# Side-chain changes in a nanobody against an anti-sigma factor antagonist

The target is an anti-sigma factor antagonist from the Bacteroidota/Chlorobiota group.

Target sequence: MTQFLKIDNRDYLIITPGYKSIDASVSNEFKEKLINIIDEGNSYILIDLINVRYIDSIGLAGLISILKNTKDNGDIALSNLSETVKTYFRLTRMDRVFKLYNN

Starting nanobody, numbered sequentially along the chain: QVKLEESGGGLVQAGGSLRLSCAASGSVSEIFLLGWFRQAPGKEREFVADIILILDRTYYADSVKGRFTIYRDNYKNTVYLQMNSLKPEDTAVYYCNAFTIKKPKNYWGQGTQVTVSS

Predicted starting complex, target first:
Amino acid sequence: MTQFLKIDNRDYLIITPGYKSIDASVSNEFKEKLINIIDEGNSYILIDLINVRYIDSIGLAGLISILKNTKDNGDIALSNLSETVKTYFRLTRMDRVFKLYNN
Amino acid sequence: QVKLEESGGGLVQAGGSLRLSCAASGSVSEIFLLGWFRQAPGKEREFVADIILILDRTYYADSVKGRFTIYRDNYKNTVYLQMNSLKPEDTAVYYCNAFTIKKPKNYWGQGTQVTVSS
């Protein structure tokens, strides 16, 4: 079932990855899936990280690459970051790059 | 390894301008963020401005917005901080900072002193 959330008068497609960690082992697969969704015309995406406990540097680089692929006509928002992931985003200054939500 | 070399600091009267430069060398293709922090006597090092290179996005501390401009010269892997309308509270050692994301690490320059007299 396709679900959307309206954020700032835009419909964001909700994607909920099943991974417990976003790291080198899944980053290429995850990136390819998201880029395909963007190529299908869904350039506003909310990634719900409710299942994700950990993101390493390769996973973070993948998220940034996905954001760059929306170009100037899209956005990647993130939700339900664990405290560990929130701390990592703050330390890498990524908390100002993505829109962050709690649901 | 990333090496950072700052220049452009000095003494200036309030209301004046300075331009800081930071030249990056070494593993420059790994640099994700390039920018500036500062540390005044008796205070902690604080963020001033940076650029996320792959996104070409700039960020500024609230205390410097509208007065400072960060920009880069991709040709030489150099960032500049144009500091206008300088105030005595801008007096600090300014440090260039590079952050690499795939092998997470902060690199720091030696620092350059900026002194703004009233």

All structures and binding effects described here are computed, and none has been measured.

## 1. Position 57

The starting nanobody is the first template. This candidate changes arginine 57 to tryptophan in CDR2, where the arginine only grazes target Leu67 and Val97. The variant is predicted to bind far worse and is discarded. No reliable complex emerges; a bulky, rigid indole may fit poorly where a flexible chain sat.

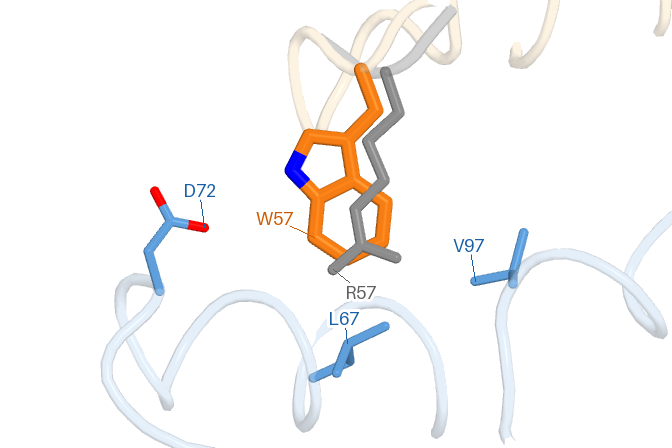
Arginine 57 to tryptophan near target Leu67, Asp72 and Val97, with the old side chain gray, the new one orange and target residues blue. These views use one predicted model apiece and draw its polar contacts as dashes; the discussion ignores those that don't recur across predictions.

## 2. Positions 50, 55 and 101

The changes are aspartate 50 to glutamine and leucine 55 to tyrosine in CDR2, and isoleucine 101 to threonine in CDR3. Asp50 forms salt bridges with target Arg93 and Arg96, Leu55 lies against target Ile64, Leu67 and Lys68, and Ile101 touches target Leu60.

Incorporating all three is expected to reduce affinity sharply, and the template stands. The binder has no dependable placement. Lost charge pairing and more polar packing residues could each contribute.

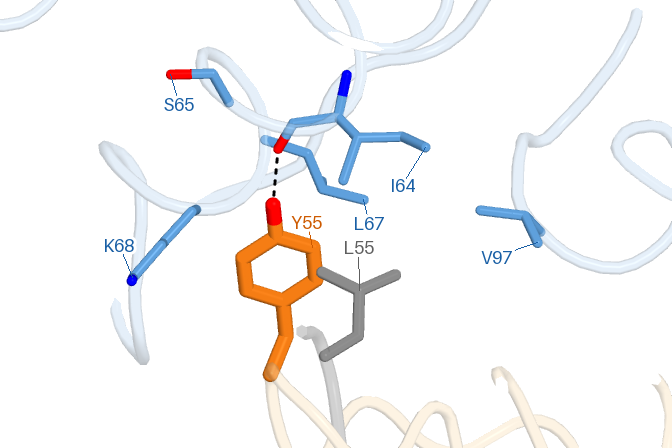
Leucine 55 to tyrosine near target Ile64, Leu67 and Lys68.

## 3. Positions 33 and 104

This candidate changes leucine 33 to phenylalanine in CDR1 and proline 104 to isoleucine in CDR3. The old residues touch target Arg93 and Ser57, respectively.

The predicted effect is stronger binding, and the candidate becomes the template. Phe33 spans target Arg93, Met94, Arg96 and Val97, while Ile104 reaches target Leu91 and Thr92. Broader nonpolar packing from either or both probably outweighs the losses, which include the salt bridge from binder Asp50 to target Arg93.

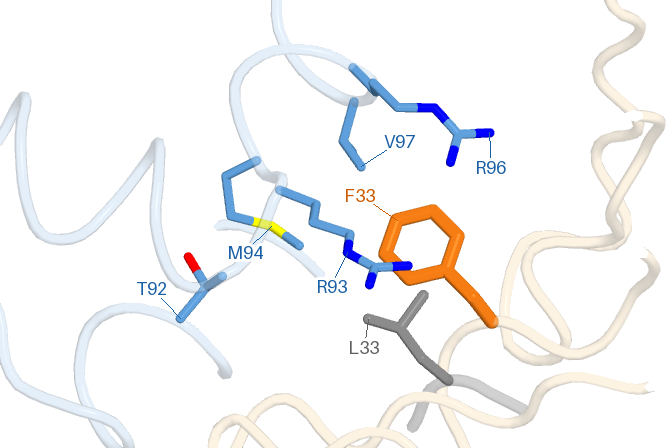
Leucine 33 to phenylalanine near target Arg93, Met94, Arg96 and Val97.

## 4. Positions 54, 55 and 59

Three CDR2 changes are combined: isoleucine 54 to glutamate, leucine 55 to glutamate and tyrosine 59 to glutamine. Ile54 contacts target Ile64 and Lys68, Leu55 contacts target Leu67 and Lys68, and Tyr59 rests on target Arg96.

Carrying these, the binder is predicted to attach much less firmly, so they are dropped. Its position is unresolved. Two carboxylates may suit this largely hydrophobic helix face poorly despite the lysine, though losing the tyrosine could also matter.

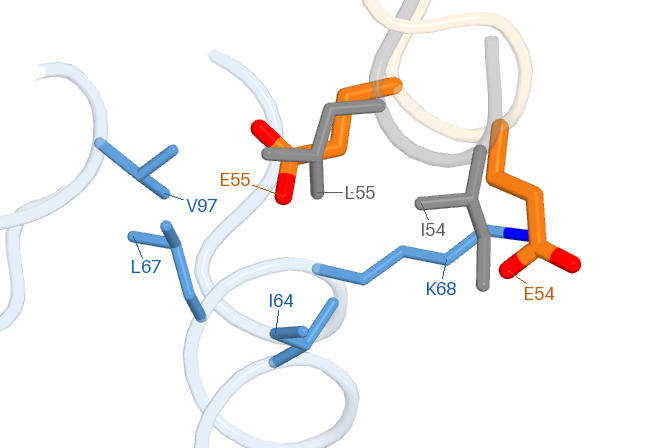
Isoleucine 54 and leucine 55 to glutamate, overlaid on the template's pose near target Ile64, Leu67 and Lys68.

## 5. Positions 32, 50 and 101

The changes are phenylalanine 32 to proline in CDR1, aspartate 50 to lysine and isoleucine 101 to proline. Phe32 covers target Ile64, Met94 and Val97, Asp50 pairs with target Arg96, and Ile101 touches target Thr92.

Predicted recognition is far poorer, and the template is retained. No convincing complex forms in the model. Lysine plausibly repels the target arginines, and the prolines may distort their loops.

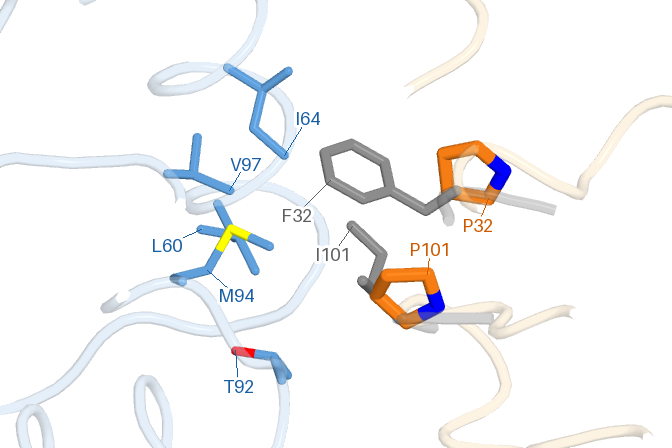
Phenylalanine 32 and isoleucine 101 to proline, overlaid on the template's pose near target Ile64, Thr92 and Met94.

## 6. Positions 50 and 99

This candidate changes aspartate 50 to asparagine and, in CDR3, phenylalanine 99 to proline. Asp50 pairs with target Arg96, and Phe99 lies against target Thr92 and Arg93.

The variant is predicted to bind much worse and is set aside, with no trustworthy binding geometry. Asparagine keeps aspartate's size without its charge, while proline restricts the backbone; either could be responsible.

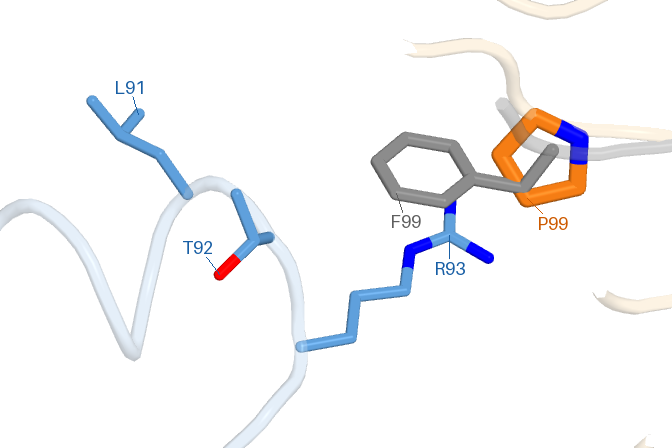
Phenylalanine 99 to proline, overlaid on the template's pose near target Leu91, Thr92 and Arg93.

## 7. Positions 33 and 106

The changes are phenylalanine 33 to methionine and, in CDR3, asparagine 106 to tryptophan. Phe33 spans target Arg93, Met94, Arg96 and Val97, and Asn106 hydrogen-bonds to target Arg93.

Incorporating both is expected to reduce affinity, so neither is kept. Met33 retains only target Met94, and Trp106 leans on target Arg93 without the hydrogen bond. Both losses are plausible causes.

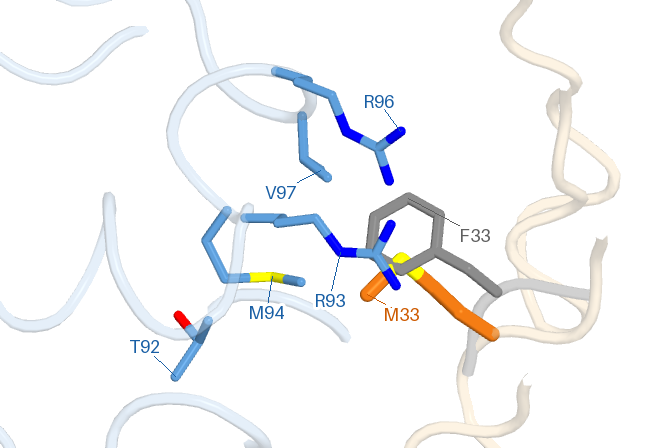
Phenylalanine 33 to methionine near target Arg93, Met94, Arg96 and Val97.

## 8. Positions 32 and 59

This candidate changes phenylalanine 32 to tryptophan and tyrosine 59 to arginine. Phe32 contacts target Ile64, Met94 and Val97, and Tyr59 contacts target Arg96.

The computed effect is much weaker binding, and the template stays. Trp32 shifts to target Ala61 and Met94. Arg59 brings positive charge close to target Arg93 and Arg96, and binder Asp50 loses its salt bridge. Repulsion is a reasonable explanation, although the larger ring may contribute.

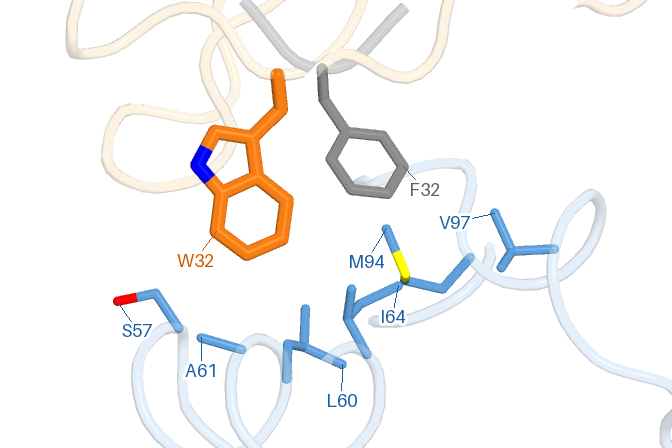
Phenylalanine 32 to tryptophan near target Ala61, Ile64, Met94 and Val97.

## 9. Positions 59, 99 and 101

The changes are tyrosine 59 to histidine, phenylalanine 99 to leucine and isoleucine 101 to threonine. Tyr59 touches target Arg96, Phe99 target Thr92 and Arg93, and Ile101 target Thr92.

With these, the binder is expected to attach less firmly, and the candidate is dropped. His59 only brushes target Arg96, while Leu99 and Thr101 keep their predecessors' partners. Binder Phe33 and Ile54 lose some packing, but no single cause stands out.

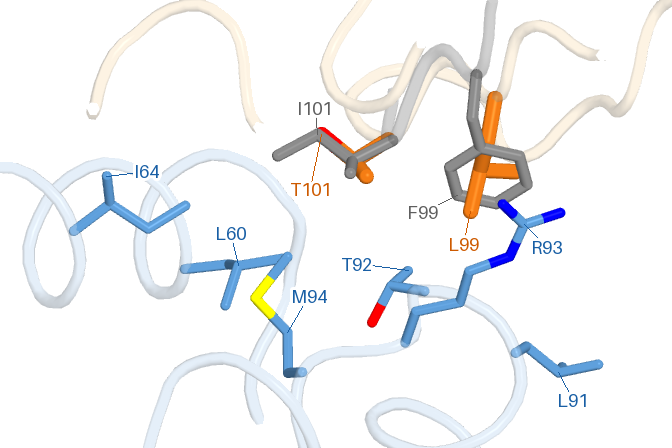
Isoleucine 101 to threonine and phenylalanine 99 to leucine near target Leu91, Thr92 and Arg93.

## 10. Positions 32, 55 and 57

This candidate changes phenylalanine 32 to tryptophan, leucine 55 to phenylalanine and arginine 57 to histidine. Phe32 covers target Ile64, Met94 and Val97, Leu55 meets target Leu67 and Lys68, and Arg57 skims target Leu67 and Val97.

Modelled recognition is much poorer, leaving the template in place. The binding geometry is uncertain; the new rings may crowd this surface.

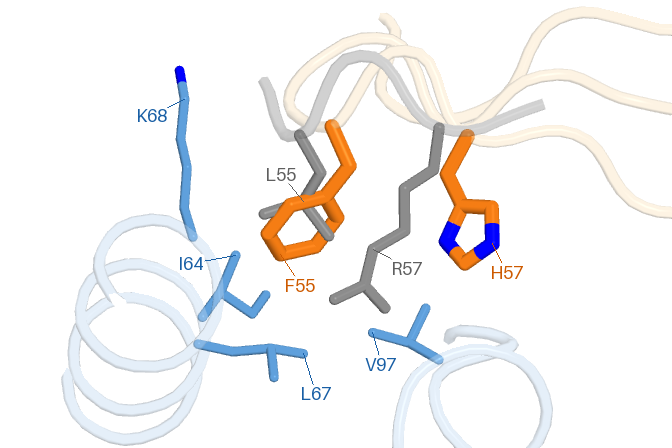
Leucine 55 to phenylalanine and arginine 57 to histidine near target Ile64, Leu67, Lys68 and Val97.

## 11. Position 59

Tyrosine 59 to histidine is tested alone, replacing a ring that rests on target Arg96. The variant is predicted to bind about as well, and the template keeps its tyrosine. His59 makes no persistent contact, so this packing appears dispensable here. Candidate 9's decline therefore probably involves its CDR3 changes.

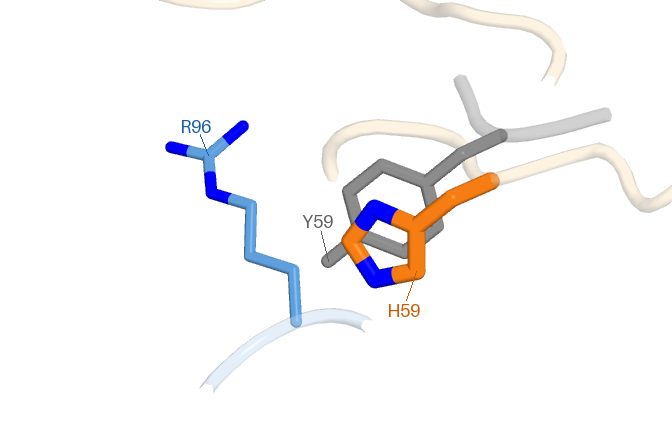
Tyrosine 59 to histidine near target Arg96.

## 12. Position 33

The change is phenylalanine 33 to tyrosine, at the ring spanning target Arg93, Met94, Arg96 and Val97. Incorporating it is expected to reduce affinity, and Phe33 stays.

Tyr33 hydrogen-bonds to target Arg93 and the backbone of target Thr92, but leaves the other three partners. As with leucine and methionine, coverage is narrower than phenylalanine's, and the new bonds apparently do not compensate.

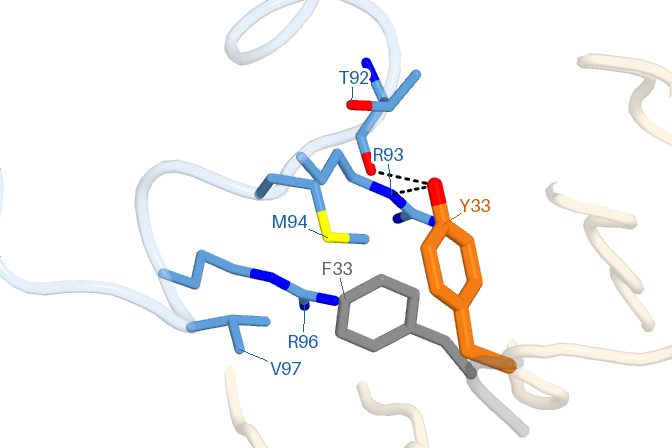
Phenylalanine 33 to tyrosine near target Thr92, Arg93, Met94 and Val97.

## 13. Positions 52, 99 and 102

The changes are isoleucine 52 to phenylalanine in CDR2, and phenylalanine 99 to leucine and lysine 102 to threonine in CDR3. Ile52 grazes target Val97, Phe99 contacts target Thr92 and Arg93, and Lys102 has no stable partner.

The expected effect is stronger binding, making this the new template. Phe52 covers target Ile64, Met94 and Val97, Leu99 keeps the existing contacts, and Thr102 brushes target Ser57. Binder Asp50, Phe37 and Asn97 re-engage target Arg93, while binder Phe32 leaves target Met94. Better filling of the hydrophobic patch may help, though the changes are not separated here.

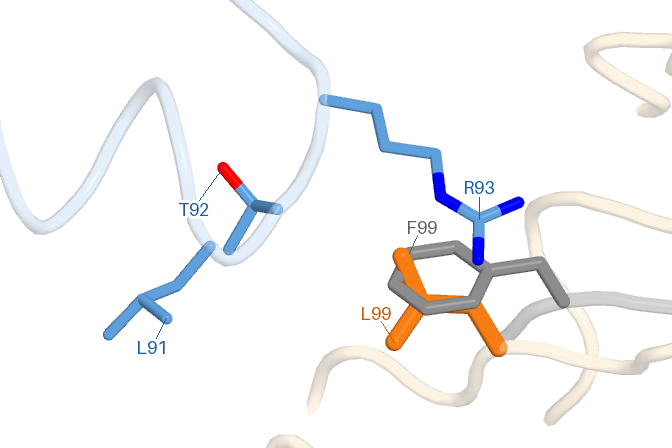
Phenylalanine 99 to leucine near target Leu91, Thr92 and Arg93.

## 14. Position 50

The change is aspartate 50 to histidine, at the residue bridging target Arg93 and Arg96. Carrying it, the binder is predicted to attach far less firmly, so Asp50 stays.

His50 touches both arginines and hydrogen-bonds to Arg93, but forms no salt bridge. Negative charge appears to be what matters, consistent with the candidates containing glutamine, lysine or asparagine here.

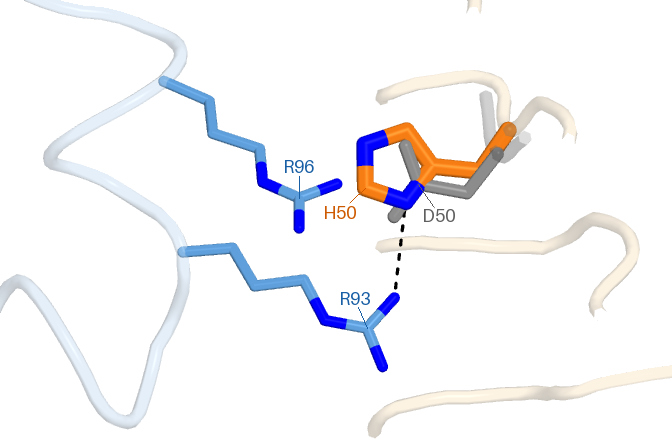
Aspartate 50 to histidine near target Arg93 and Arg96.

## 15. Positions 32, 59 and 101

This candidate changes phenylalanine 32 to arginine, tyrosine 59 to leucine and isoleucine 101 to valine. Phe32 now only skims target Ile64, while Tyr59 touches target Arg96 and Ile101 target Thr92.

Predicted recognition is poorer, and the template is unchanged. Arg32 finds no lasting partner, and Leu59 and Val101 keep the same neighbors. These contacts do not explain the decline.

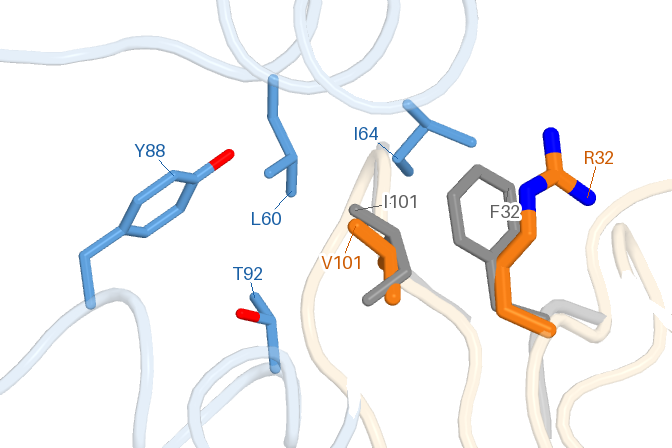
Isoleucine 101 to valine and phenylalanine 32 to arginine near target Leu60, Ile64 and Thr92.

## 16. Position 59

The single change is tyrosine 59 to glutamine, beside target Arg96. The variant is predicted to bind far worse and is discarded.

Gln59 still touches target Arg96 and adds a hydrogen bond to its backbone, so the contacts do not account for the loss. Since histidine is tolerated in the preceding template, a flat ring may matter more than the contact itself.

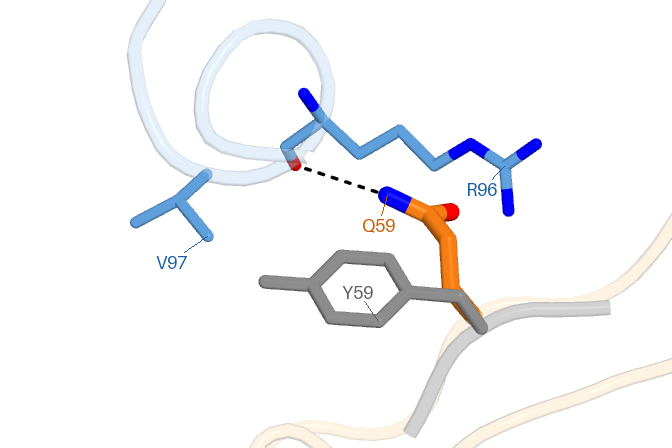
Tyrosine 59 to glutamine near target Arg96 and Val97.

## 17. Position 99

This candidate changes leucine 99 to phenylalanine, restoring the original residue against target Thr92 and Arg93. Incorporating it is expected to reduce affinity, so Leu99 stays.

Phe99 has the same partners, and binder Ile101 gains target Met94, leaving no obvious cause. The reversal nevertheless supports leucine in this template and makes Thr101 the likelier liability in candidate 9.

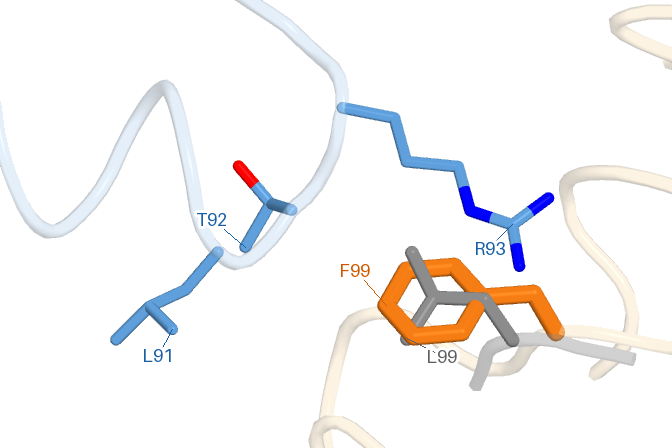
Leucine 99 to phenylalanine near target Leu91, Thr92 and Arg93.

## 18. Positions 50 and 59

The changes are aspartate 50 to serine and tyrosine 59 to aspartate. Asp50 pairs with target Arg93 and Arg96, and Tyr59 rests on the latter.

The predicted effect is much weaker binding, and neither change is kept. The model yields no credible complex. A carboxylate at 59 apparently cannot make up for losing both the charge at 50 and the ring.

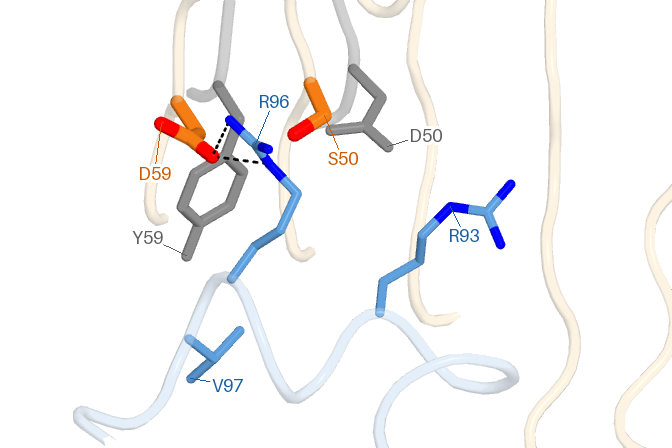
Tyrosine 59 to aspartate and aspartate 50 to serine near target Arg93, Arg96 and Val97.

## 19. Position 32

The change is phenylalanine 32 to serine, replacing a ring in marginal contact with target Ile64. Carrying it, the binder is predicted to attach more firmly, and it becomes the template.

Ser32 has no regular target contact, so no new interaction explains the gain. With binder Phe52 covering the hydrophobic patch, a small polar residue may suit this spot better than a bulky one.

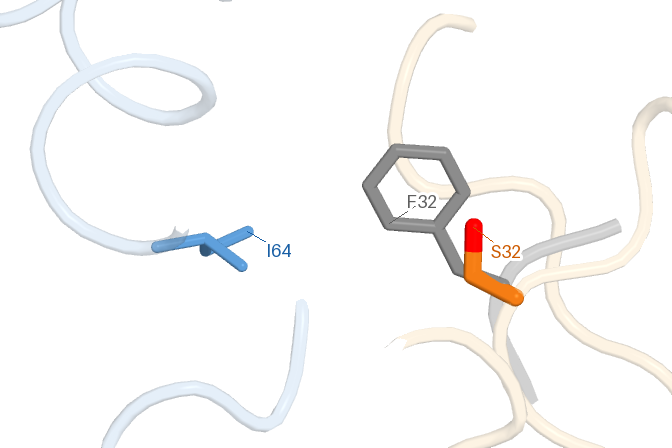
Phenylalanine 32 to serine near target Ile64.

## Final design and target preferences

Candidate 19 is the best overall, with a confidently modelled interface and far better predicted binding than the start. It carries Ser32, Phe33, Phe52, Leu99, Thr102 and Ile104.

Final sequence: QVKLEESGGGLVQAGGSLRLSCAASGSVSEISFLGWFRQAPGKEREFVADIFLILDRTYYADSVKGRFTIYRDNYKNTVYLQMNSLKPEDTAVYYCNALTITKIKNYWGQGTQVTVSS

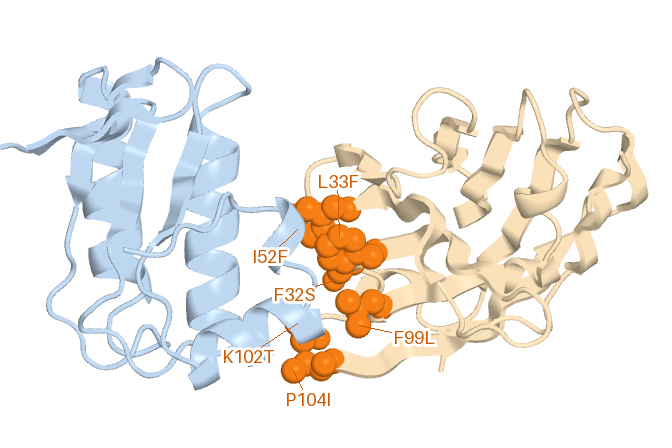
The final complex, with the target pale blue, the binder pale orange and side chains differing from the start as orange spheres.

The predictions favor a binder that surrounds target Arg93 and Arg96. Binder Asp50 pairs with both, Asn97 and Asn106 hydrogen-bond to Arg93, and framework Phe37 and Phe47 lie against Arg93 and Arg96, respectively. Tyrosine is preferred to glutamine at binder position 59, beside target Arg96.

The neighboring surface favors nonpolar side chains. Binder Phe33 and Phe52 cover target Met94 and Val97, with Phe52 also reaching Ile64. Binder Leu55 meets target Ile64, Leu67 and Lys68, with binder Arg57 alongside on Leu67. Binder Leu99, Ile101 and Ile104 gather at target Thr92, and Ile104 extends to target Tyr88 and Leu91. With Phe52 present, serine beats phenylalanine at binder position 32.

The predictions disfavor removing the binder's charge at 50, and placing tyrosine at 33, tryptophan at 57 or, in the later template, phenylalanine at 99. Positive charge near the target arginines, acids at 54 and 55, and new loop prolines also look unfavorable, though tested only in combinations.